The target is a type II toxin-antitoxin system RelE/ParE family toxin.

Target sequence: MSCIILKTRHFHRWARKAGLSDRALFHAVIEMSNGLIDADLGGGVVKKRIALPGQGKRGSTRTLLATNRDDRWIFVFGFEKHDRANVAVKELEALKLLAGDLLALNAAQISEALDSGNLLEVSDEACES

Starting nanobody, numbered sequentially along the chain: AVQLQASGGGFVQPGGSLRLSCAASGFTFDLYRDNWFRQAPGKEREFVSEINVLGARTYYADSVKGRFTISRDNSKNTVYLQMNSLRAEDTATYYCAKIAYDLGGGGLKDYWGQGTQVTVSS

Computed backbone of the complex, before any changes:
């Protein structure tokens, strides 16, 4: 059984700068697959807090994902708590549009996006369904 | 620098066909929605068609649905608009664009190509 844990190139660049590892992202998806989602924002967009090393969730990041709550989890946006409290209404509207488009991709289109680097894989390991 | 070049316009009789091309240069693949717009003299620019990021979905204005087909060739970084069953009202300058998702802070900006003229006349 496999699932796809992905990130956009835009999110990847932010995550490296923020110090978020793929291991942390993978573990966050495992938590979310077990129902531990911090907010359901609609339109396939979910929010998850992810702790930075040594800081706990209070000094942590907020990440937003496009997901079907099953086998597709795509990190699309992130910010640190001290930089802002939440996403703006216009940003959420854009995230929902992006989520709809990403969740509509078929396997060939995802493979093409990985080859081009527009999407990056978080883990080579398949997640359990 | 990113540039978009639209081409393939010309004169055609009603009922004829044209294929427009929009070649992107200097562009790294990032998440955009590829669009065609058109503008006739004295009228506002109007939406024609969109192919969303990586070809996931296509959309058409009602006036062109069934006659026009948008597609892309990722190896050539080029978007196409196949226009069939052309009518006099399709006469316009056609513009291609890459429309960003409006994610603040780190969002990408929109890019517009130069127009290509399509004239449908007997």
């Amino acid at each position: 059984m496999s699932c796809i844990i992905l990130k956009t190139r835009h999110f990847h660049r932010w995550a490296r700068k923020a110090g978020l590892s793929d291991r942390a992202l993978f573990h966050a998806v495992i938590e979310m697959s077990n129902g531990l989602i911090d907010a359901d924002l609609g339109g396939g967009v979910v929010k998850k807090r992810i702790a930075l090393p040594g800081q706990g969730k209070r000094g942590s990041t907020r990440t937003l994902l496009a997901t079907n709550r099953d086998d597709r989890w795509i990190f699309v946006f992130g910010f640190e708590k001290h930089d802002r409290a939440n996403v703006a209404v216009k940003e959420l509207e854009a995230l929902k549009l992006l989520a709809g488009d990403l969740l509509a991709l078929n396997a060939a289109q995802i493979s093409e996006a990985l080859d081009s680097g527009n999407l990056l894989e978080v883990s080579d390991e398949a997640c359990e369904s | 620098a990113v540039q978009l070049q639209a081409s393939g316009g010309g004169f055609v009789q009603p009922g004829g066909s044209l294929r427009l091309s929009c070649a992107a240069s200097g562009f790294t693949f990032d998440l955009y929605r590829d669009n065609w717009f058109r503008q006739a003299p004295g009228k506002e620019r109007e939406f024609v068609s969109e192919i969303n990021v990586l070809g996931a979905r296509t959309y058409y204005a009602d006036s062109v649905k069934g006659r026009f087909t948008i597609s892309r060739d990722n190896s050539k970084n080029t978007v196409y608009l196949q226009m069939n069953s052309l009518r006099a009202e399709d006469t316009a300058t056609y513009y291609c664009a890459k429309i960003a998702y409006d994610l603040g802070g780190g969002g990408l900006k929109d890019y517009w190509g130069q127009g290509t003229q399509v004239t449908v006349s007997s």

The structures and binding effects described here come from predictions, not measurements.

The first design puts histidine in place of the binder's Gly55 in CDR2 and leucine in place of Tyr101 in CDR3, and is predicted to destabilize the complex greatly. Gly55 only grazes the target's Gln109, but Tyr101 lies against target Leu97 and Leu98 and hydrogen-bonds to Asp101. The variant has no reliable pose, so the blame cannot be divided.

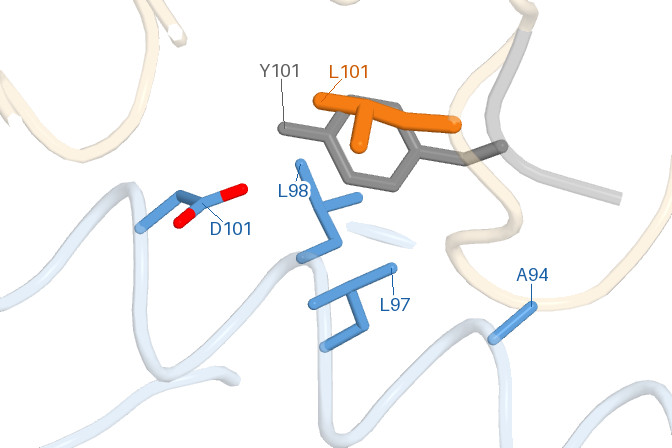
Leucine in place of Tyr101, laid onto the earlier pose, with the old side chain gray, the new one orange and target Ala94, Leu97, Leu98 and Asp101 blue. Throughout, dashed lines are the polar contacts of just the one model drawn; the text goes by what most predictions agree on, which may be fewer bonds.

The variant with leucine in place of Asp30 in CDR1 probably binds about as well as the starting design, which remains the current lead. The aspartate's salt bridge to target Arg13 and backbone hydrogen bond to Asn118 give way to glancing contacts. New packing of binder Leu108 against target Ala94 may offset the loss.

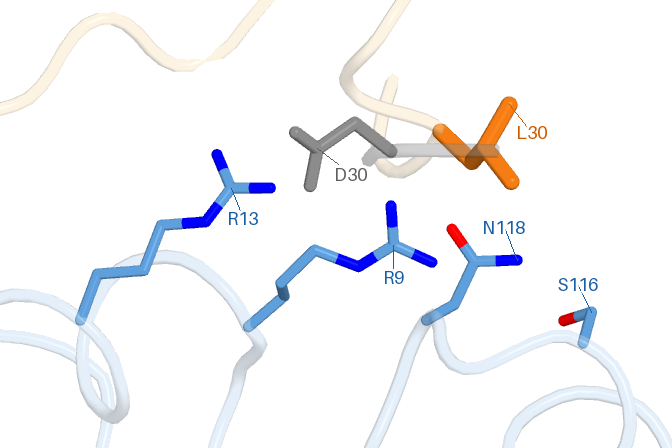
Leucine in place of Asp30, beside target Arg9, Arg13, Ser116 and Asn118.

Against the current lead, threonine in place of Asn52 in CDR2 is predicted to make a better binder, and it is kept. The local contacts don't explain why: asparagine hydrogen-bonds to target Asp101, which threonine hardly reaches. The benefit may lie in CDR1, where Asp30 gains contacts with target Arg9 and His10, and binder Leu31 settles against target Leu98.

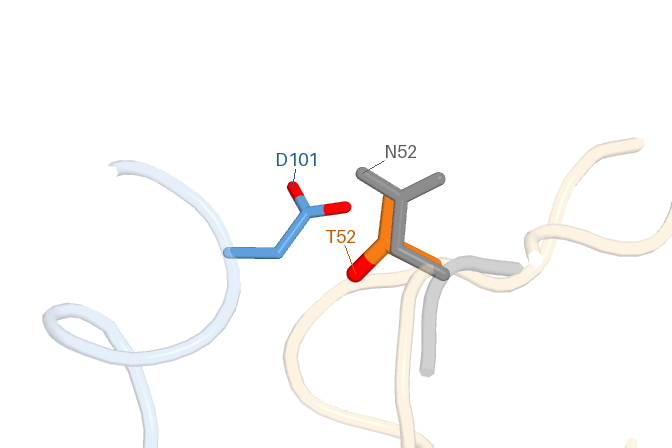
Threonine in place of Asn52, beside target Asp101.

With serine in place of Val53 in CDR2 and asparagine in place of Gly104 in CDR3, the binder likely ranks above the current lead, and both substitutions carry forward. Valine only rests against target Leu98 and Asp101, whereas serine hydrogen-bonds to that aspartate through its backbone and hydroxyl. The new asparagine merely brushes target His10 and Glu91, so serine looks the likelier contributor, though neither is tested alone.

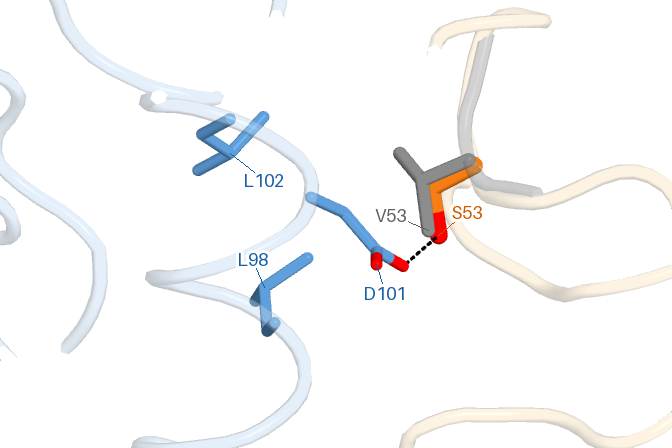
Serine in place of Val53, with target Leu98, Asp101 and Leu102.

Putting asparagine back in place of Thr52, along with glutamine in place of Leu103 in CDR3, greatly destabilizes the modelled complex. Leu103 sits against target His10, Phe77 and Leu95, a largely hydrophobic patch that may suit a polar amide poorly. However, no dependable pose emerges, and the design also undoes an earlier gain.

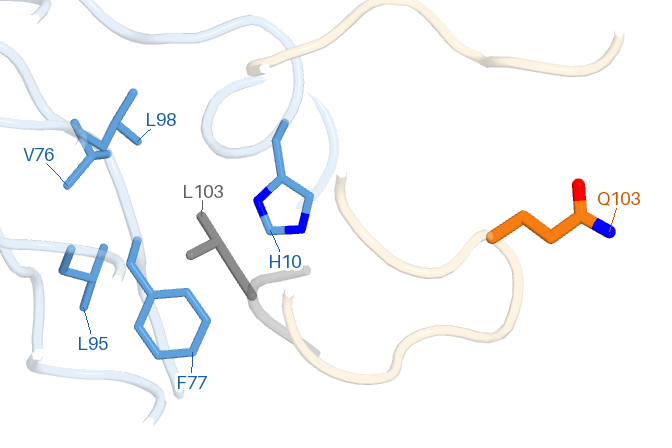
Glutamine in place of Leu103, laid onto the earlier pose near target His10, Phe77 and Leu95.

A design with valine in place of Tyr101 and tyrosine in place of Leu103 probably binds about as well as the current lead, and is not adopted. Valine keeps contact with target Ala94 and Leu98 but gives up Leu97 and the hydrogen bond to Asp101. The new tyrosine holds on to target His10 and Phe77 while losing Leu95. The remaining nonpolar packing may be enough.

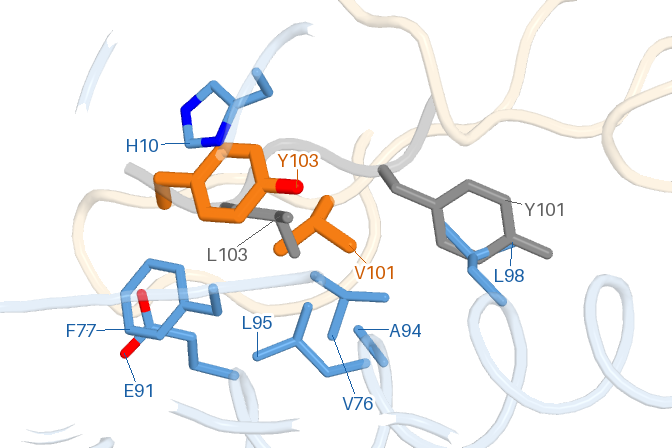
Tyrosine in place of Leu103 and valine in place of Tyr101, among target His10, Phe77, Ala94, Leu95 and Leu98.

Compared with the current lead, tyrosine in place of Asp30 and histidine in place of Asn104 are predicted to give a far poorer binder. By now Asp30 forms salt bridges with target Arg9 and Arg13, which neutral tyrosine cannot replace. Histidine gains contacts with target His10 and Phe77, but binder Ser53 loses its hold on target Asp101. The lost polar interactions seem to outweigh the gains.

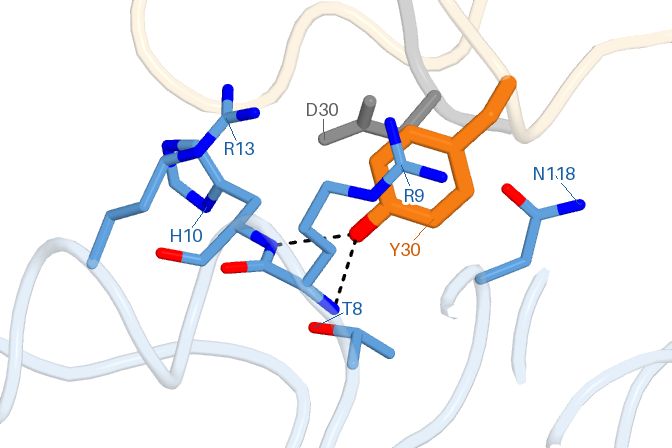
Tyrosine in place of Asp30, near target Arg9, His10, Arg13 and Asn118.

With phenylalanine in place of Leu54 and arginine in place of Gly55, both in CDR2, the binder likely falls far below the current lead. Leucine nestles against target Leu105, Asn118 and Leu119, while phenylalanine leaves those leucines for Glu112 and Ala113. Arginine trades glycine's backbone hydrogen bond to target Gln109 for a salt bridge with Glu112. Binder Ser53 again lets go of target Asp101, suggesting that the bulkier pair unseats the loop.

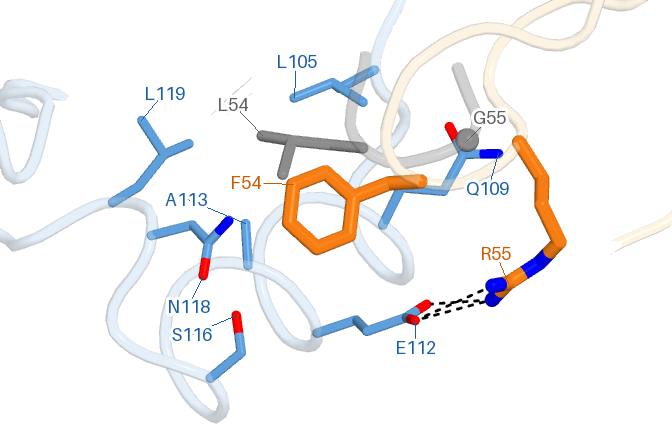
Phenylalanine in place of Leu54 and arginine in place of Gly55, with target Leu105, Gln109, Glu112, Ala113, Asn118 and Leu119.

Tyrosine in place of Gly105 in CDR3 is computed to destabilize the complex. Glycine just skims target Glu91, and tyrosine finds no lasting partner. The contacts say little here, though the loop may need glycine's flexibility.

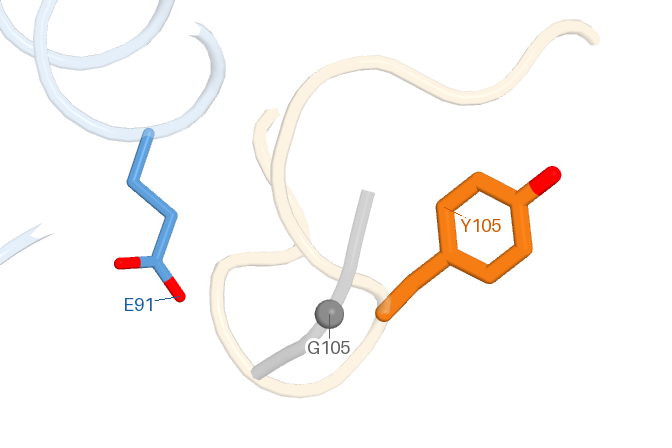
Tyrosine in place of Gly105, with target Glu91.

The variant with valine in place of Leu31 in CDR1 and serine in place of Gly55 probably binds far worse than the current lead. The shorter valine might miss leucine's contacts with target Thr8 and Leu98, and serine might disturb the backbone hydrogen bond to target Gln109. Without a trustworthy pose, both ideas remain guesses.

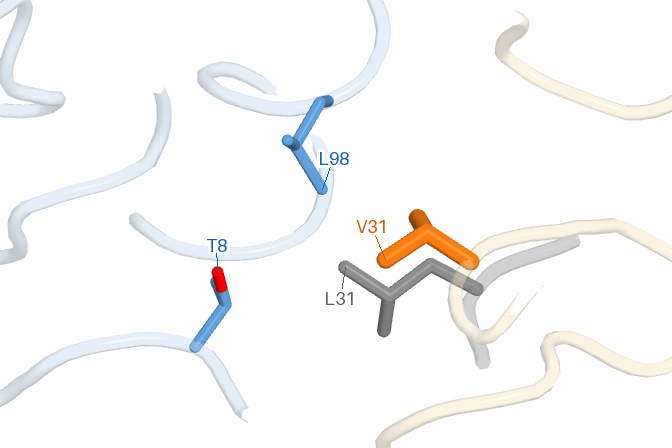
Valine in place of Leu31, with target Thr8 and Leu98.

Against the current lead, serine in place of Asp30 and aspartate in place of Gly106 in CDR3 are expected to weaken binding greatly. Serine touches target Asn118 but forfeits the salt bridges to Arg9 and Arg13. The new aspartate makes no steady contact, where glycine grazed target Lys90. The pose also shifts, and binder Ser53 parts from target Asp101.

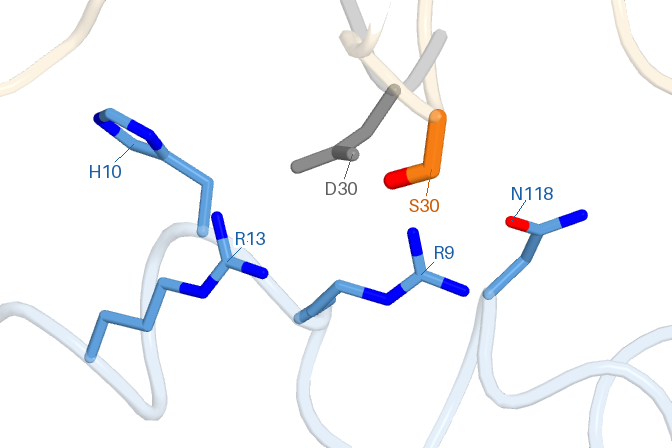
Serine in place of Asp30, near target Arg9, His10, Arg13 and Asn118.

With glycine back in place of Asn104 and glutamate in place of Gly106, the binder likely ranks above the current lead, and this design takes over. The restored glycine makes a backbone hydrogen bond to target Glu91, and binder Asp30 regains one to the backbone of target His10. Glutamate only brushes target Lys90, although their opposite charges may help. Neither substitution can claim the credit alone.

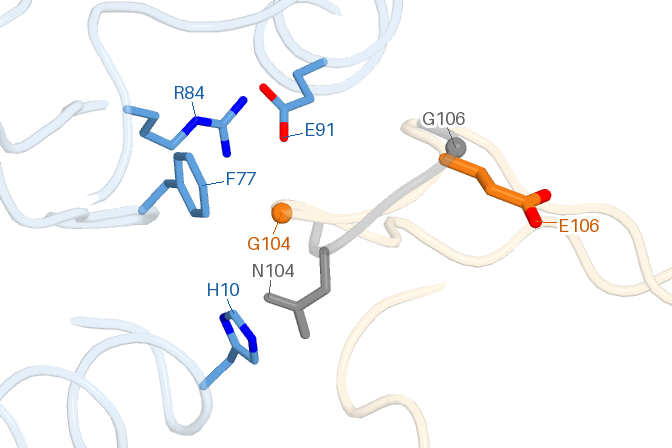
Glycine in place of Asn104 and glutamate in place of Gly106, with target His10, Phe77, Arg84 and Glu91.

Phenylalanine in place of the binder's Leu103 destabilizes the predicted complex. The ring keeps leucine's contacts with target Phe77 and Leu95 and adds Ala94 and Leu98. These contacts don't explain the decline, a reminder that touching more of the target need not mean fitting it better.

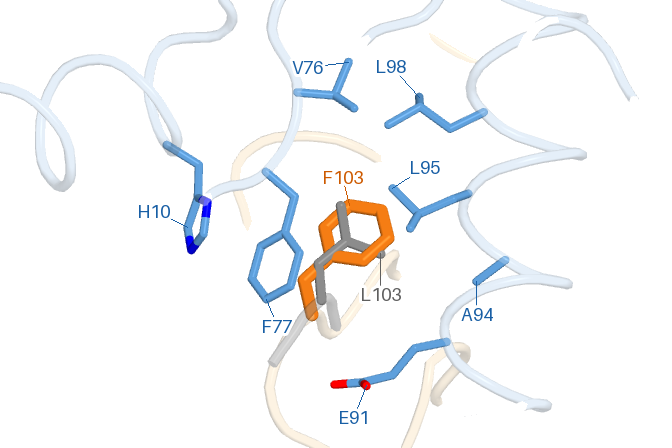
Phenylalanine in place of Leu103, among target Phe77, Ala94, Leu95 and Leu98.

A CDR1 variant with asparagine in place of Leu31 and histidine in place of Arg33 probably binds much worse. In the current lead, leucine rests on target Thr8 and Leu98, and arginine forms a salt bridge with target Asp101. A polar amide and a shorter, mostly neutral histidine seem ill suited to those jobs, but the variant's pose is too uncertain to confirm this.

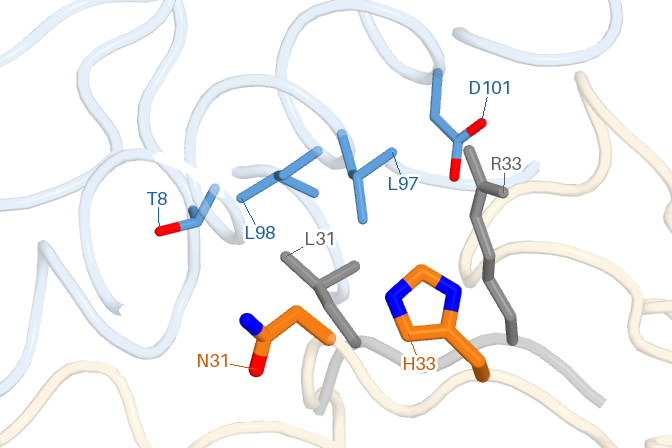
Asparagine in place of Leu31 and histidine in place of Arg33, with target Thr8, Leu97, Leu98 and Asp101.

Relative to the current lead, histidine in place of Tyr101 and leucine in place of Gly107, both in CDR3, are predicted to leave a far poorer binder. Histidine may cover target Ala94, Leu97 and Leu98 less well than tyrosine, and leucine may crowd a spot where glycine skims target Lys90, Glu91 and Ala94. No convincing pose is available to settle the matter.

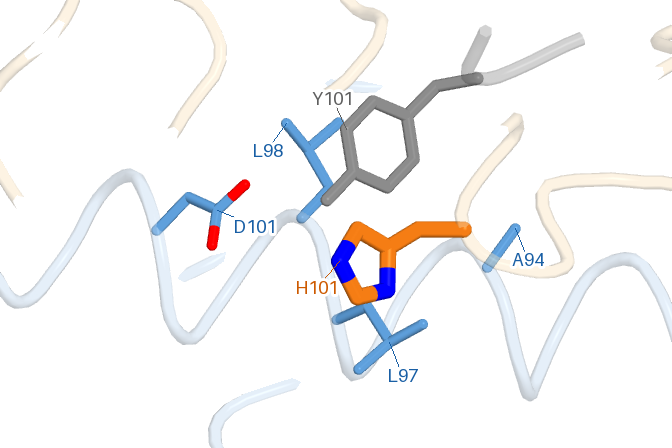
Histidine in place of Tyr101, laid onto the earlier pose beside target Ala94, Leu97, Leu98 and Asp101.

With histidine in place of Thr52 and tryptophan in place of Leu103, the binder likely ranks below the current lead. Histidine adds a hydrogen bond to target Asp101, and tryptophan reaches target His10 as well as Phe77 and Leu95. The cost may arise elsewhere, as binder Asp30 loses its salt bridge to target Arg13 and binder Ala56 leaves target Ala104.

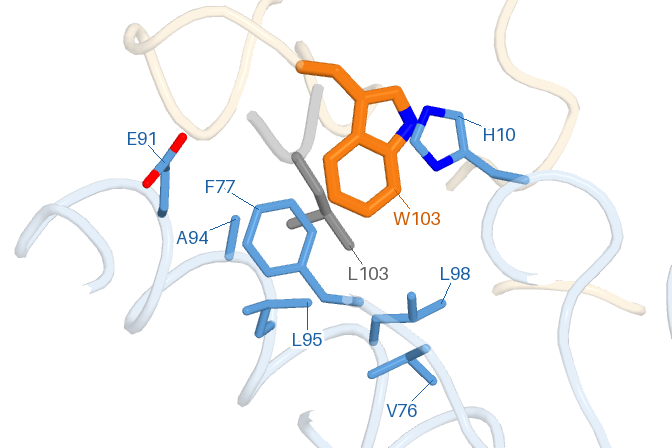
Tryptophan in place of Leu103, among target His10, Phe77, Leu95 and Leu98.

The best design overall carries threonine in place of Asn52, serine in place of Val53 and glutamate in place of Gly106, with position 104 back to glycine. It is predicted to bind far better than the starting nanobody, with moderate confidence in the modelled interface.

Final sequence: AVQLQASGGGFVQPGGSLRLSCAASGFTFDLYRDNWFRQAPGKEREFVSEITSLGARTYYADSVKGRFTISRDNSKNTVYLQMNSLRAEDTATYYCAKIAYDLGGEGLKDYWGQGTQVTVSS

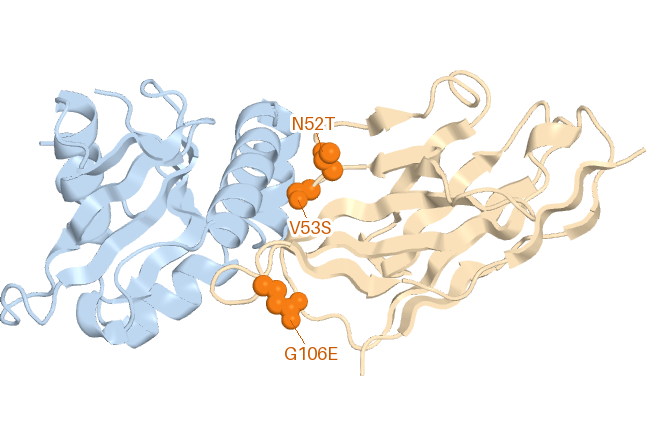
The whole final complex, with the target pale blue, the binder pale orange and side chains that differ from the start as orange spheres.

The predictions favor a binder that surrounds target Asp101 with polar partners: a positive charge from Arg33 and hydroxyls from Ser53 and Tyr101, with a compact threonine at 52. Designs in which Ser53 loses that contact fare much worse. The binder's acidic Asp30 complements target Arg9 and Arg13, although leucine is tolerated there in the starting design.

They also favor leucines at binder positions 31, 54 and 103, which respectively cover target Leu98, the Leu105 and Leu119 patch, and the Phe77 and Leu95 patch. Binder Tyr101 adds packing along the target's helix, and its only replacement to hold level is valine paired with tyrosine at 103. In CDR3, glycine at 104 together with glutamate at 106 is preferred.

The clearest things to avoid in the binder are phenylalanine at 103 and tyrosine at 105, each unfavorable alone. Replacing Gly55 or Leu31 also looks risky, though that evidence comes only from paired substitutions. Throughout, the predictions give little reward to a bulkier side chain that gains contacts while the polar network around it comes apart.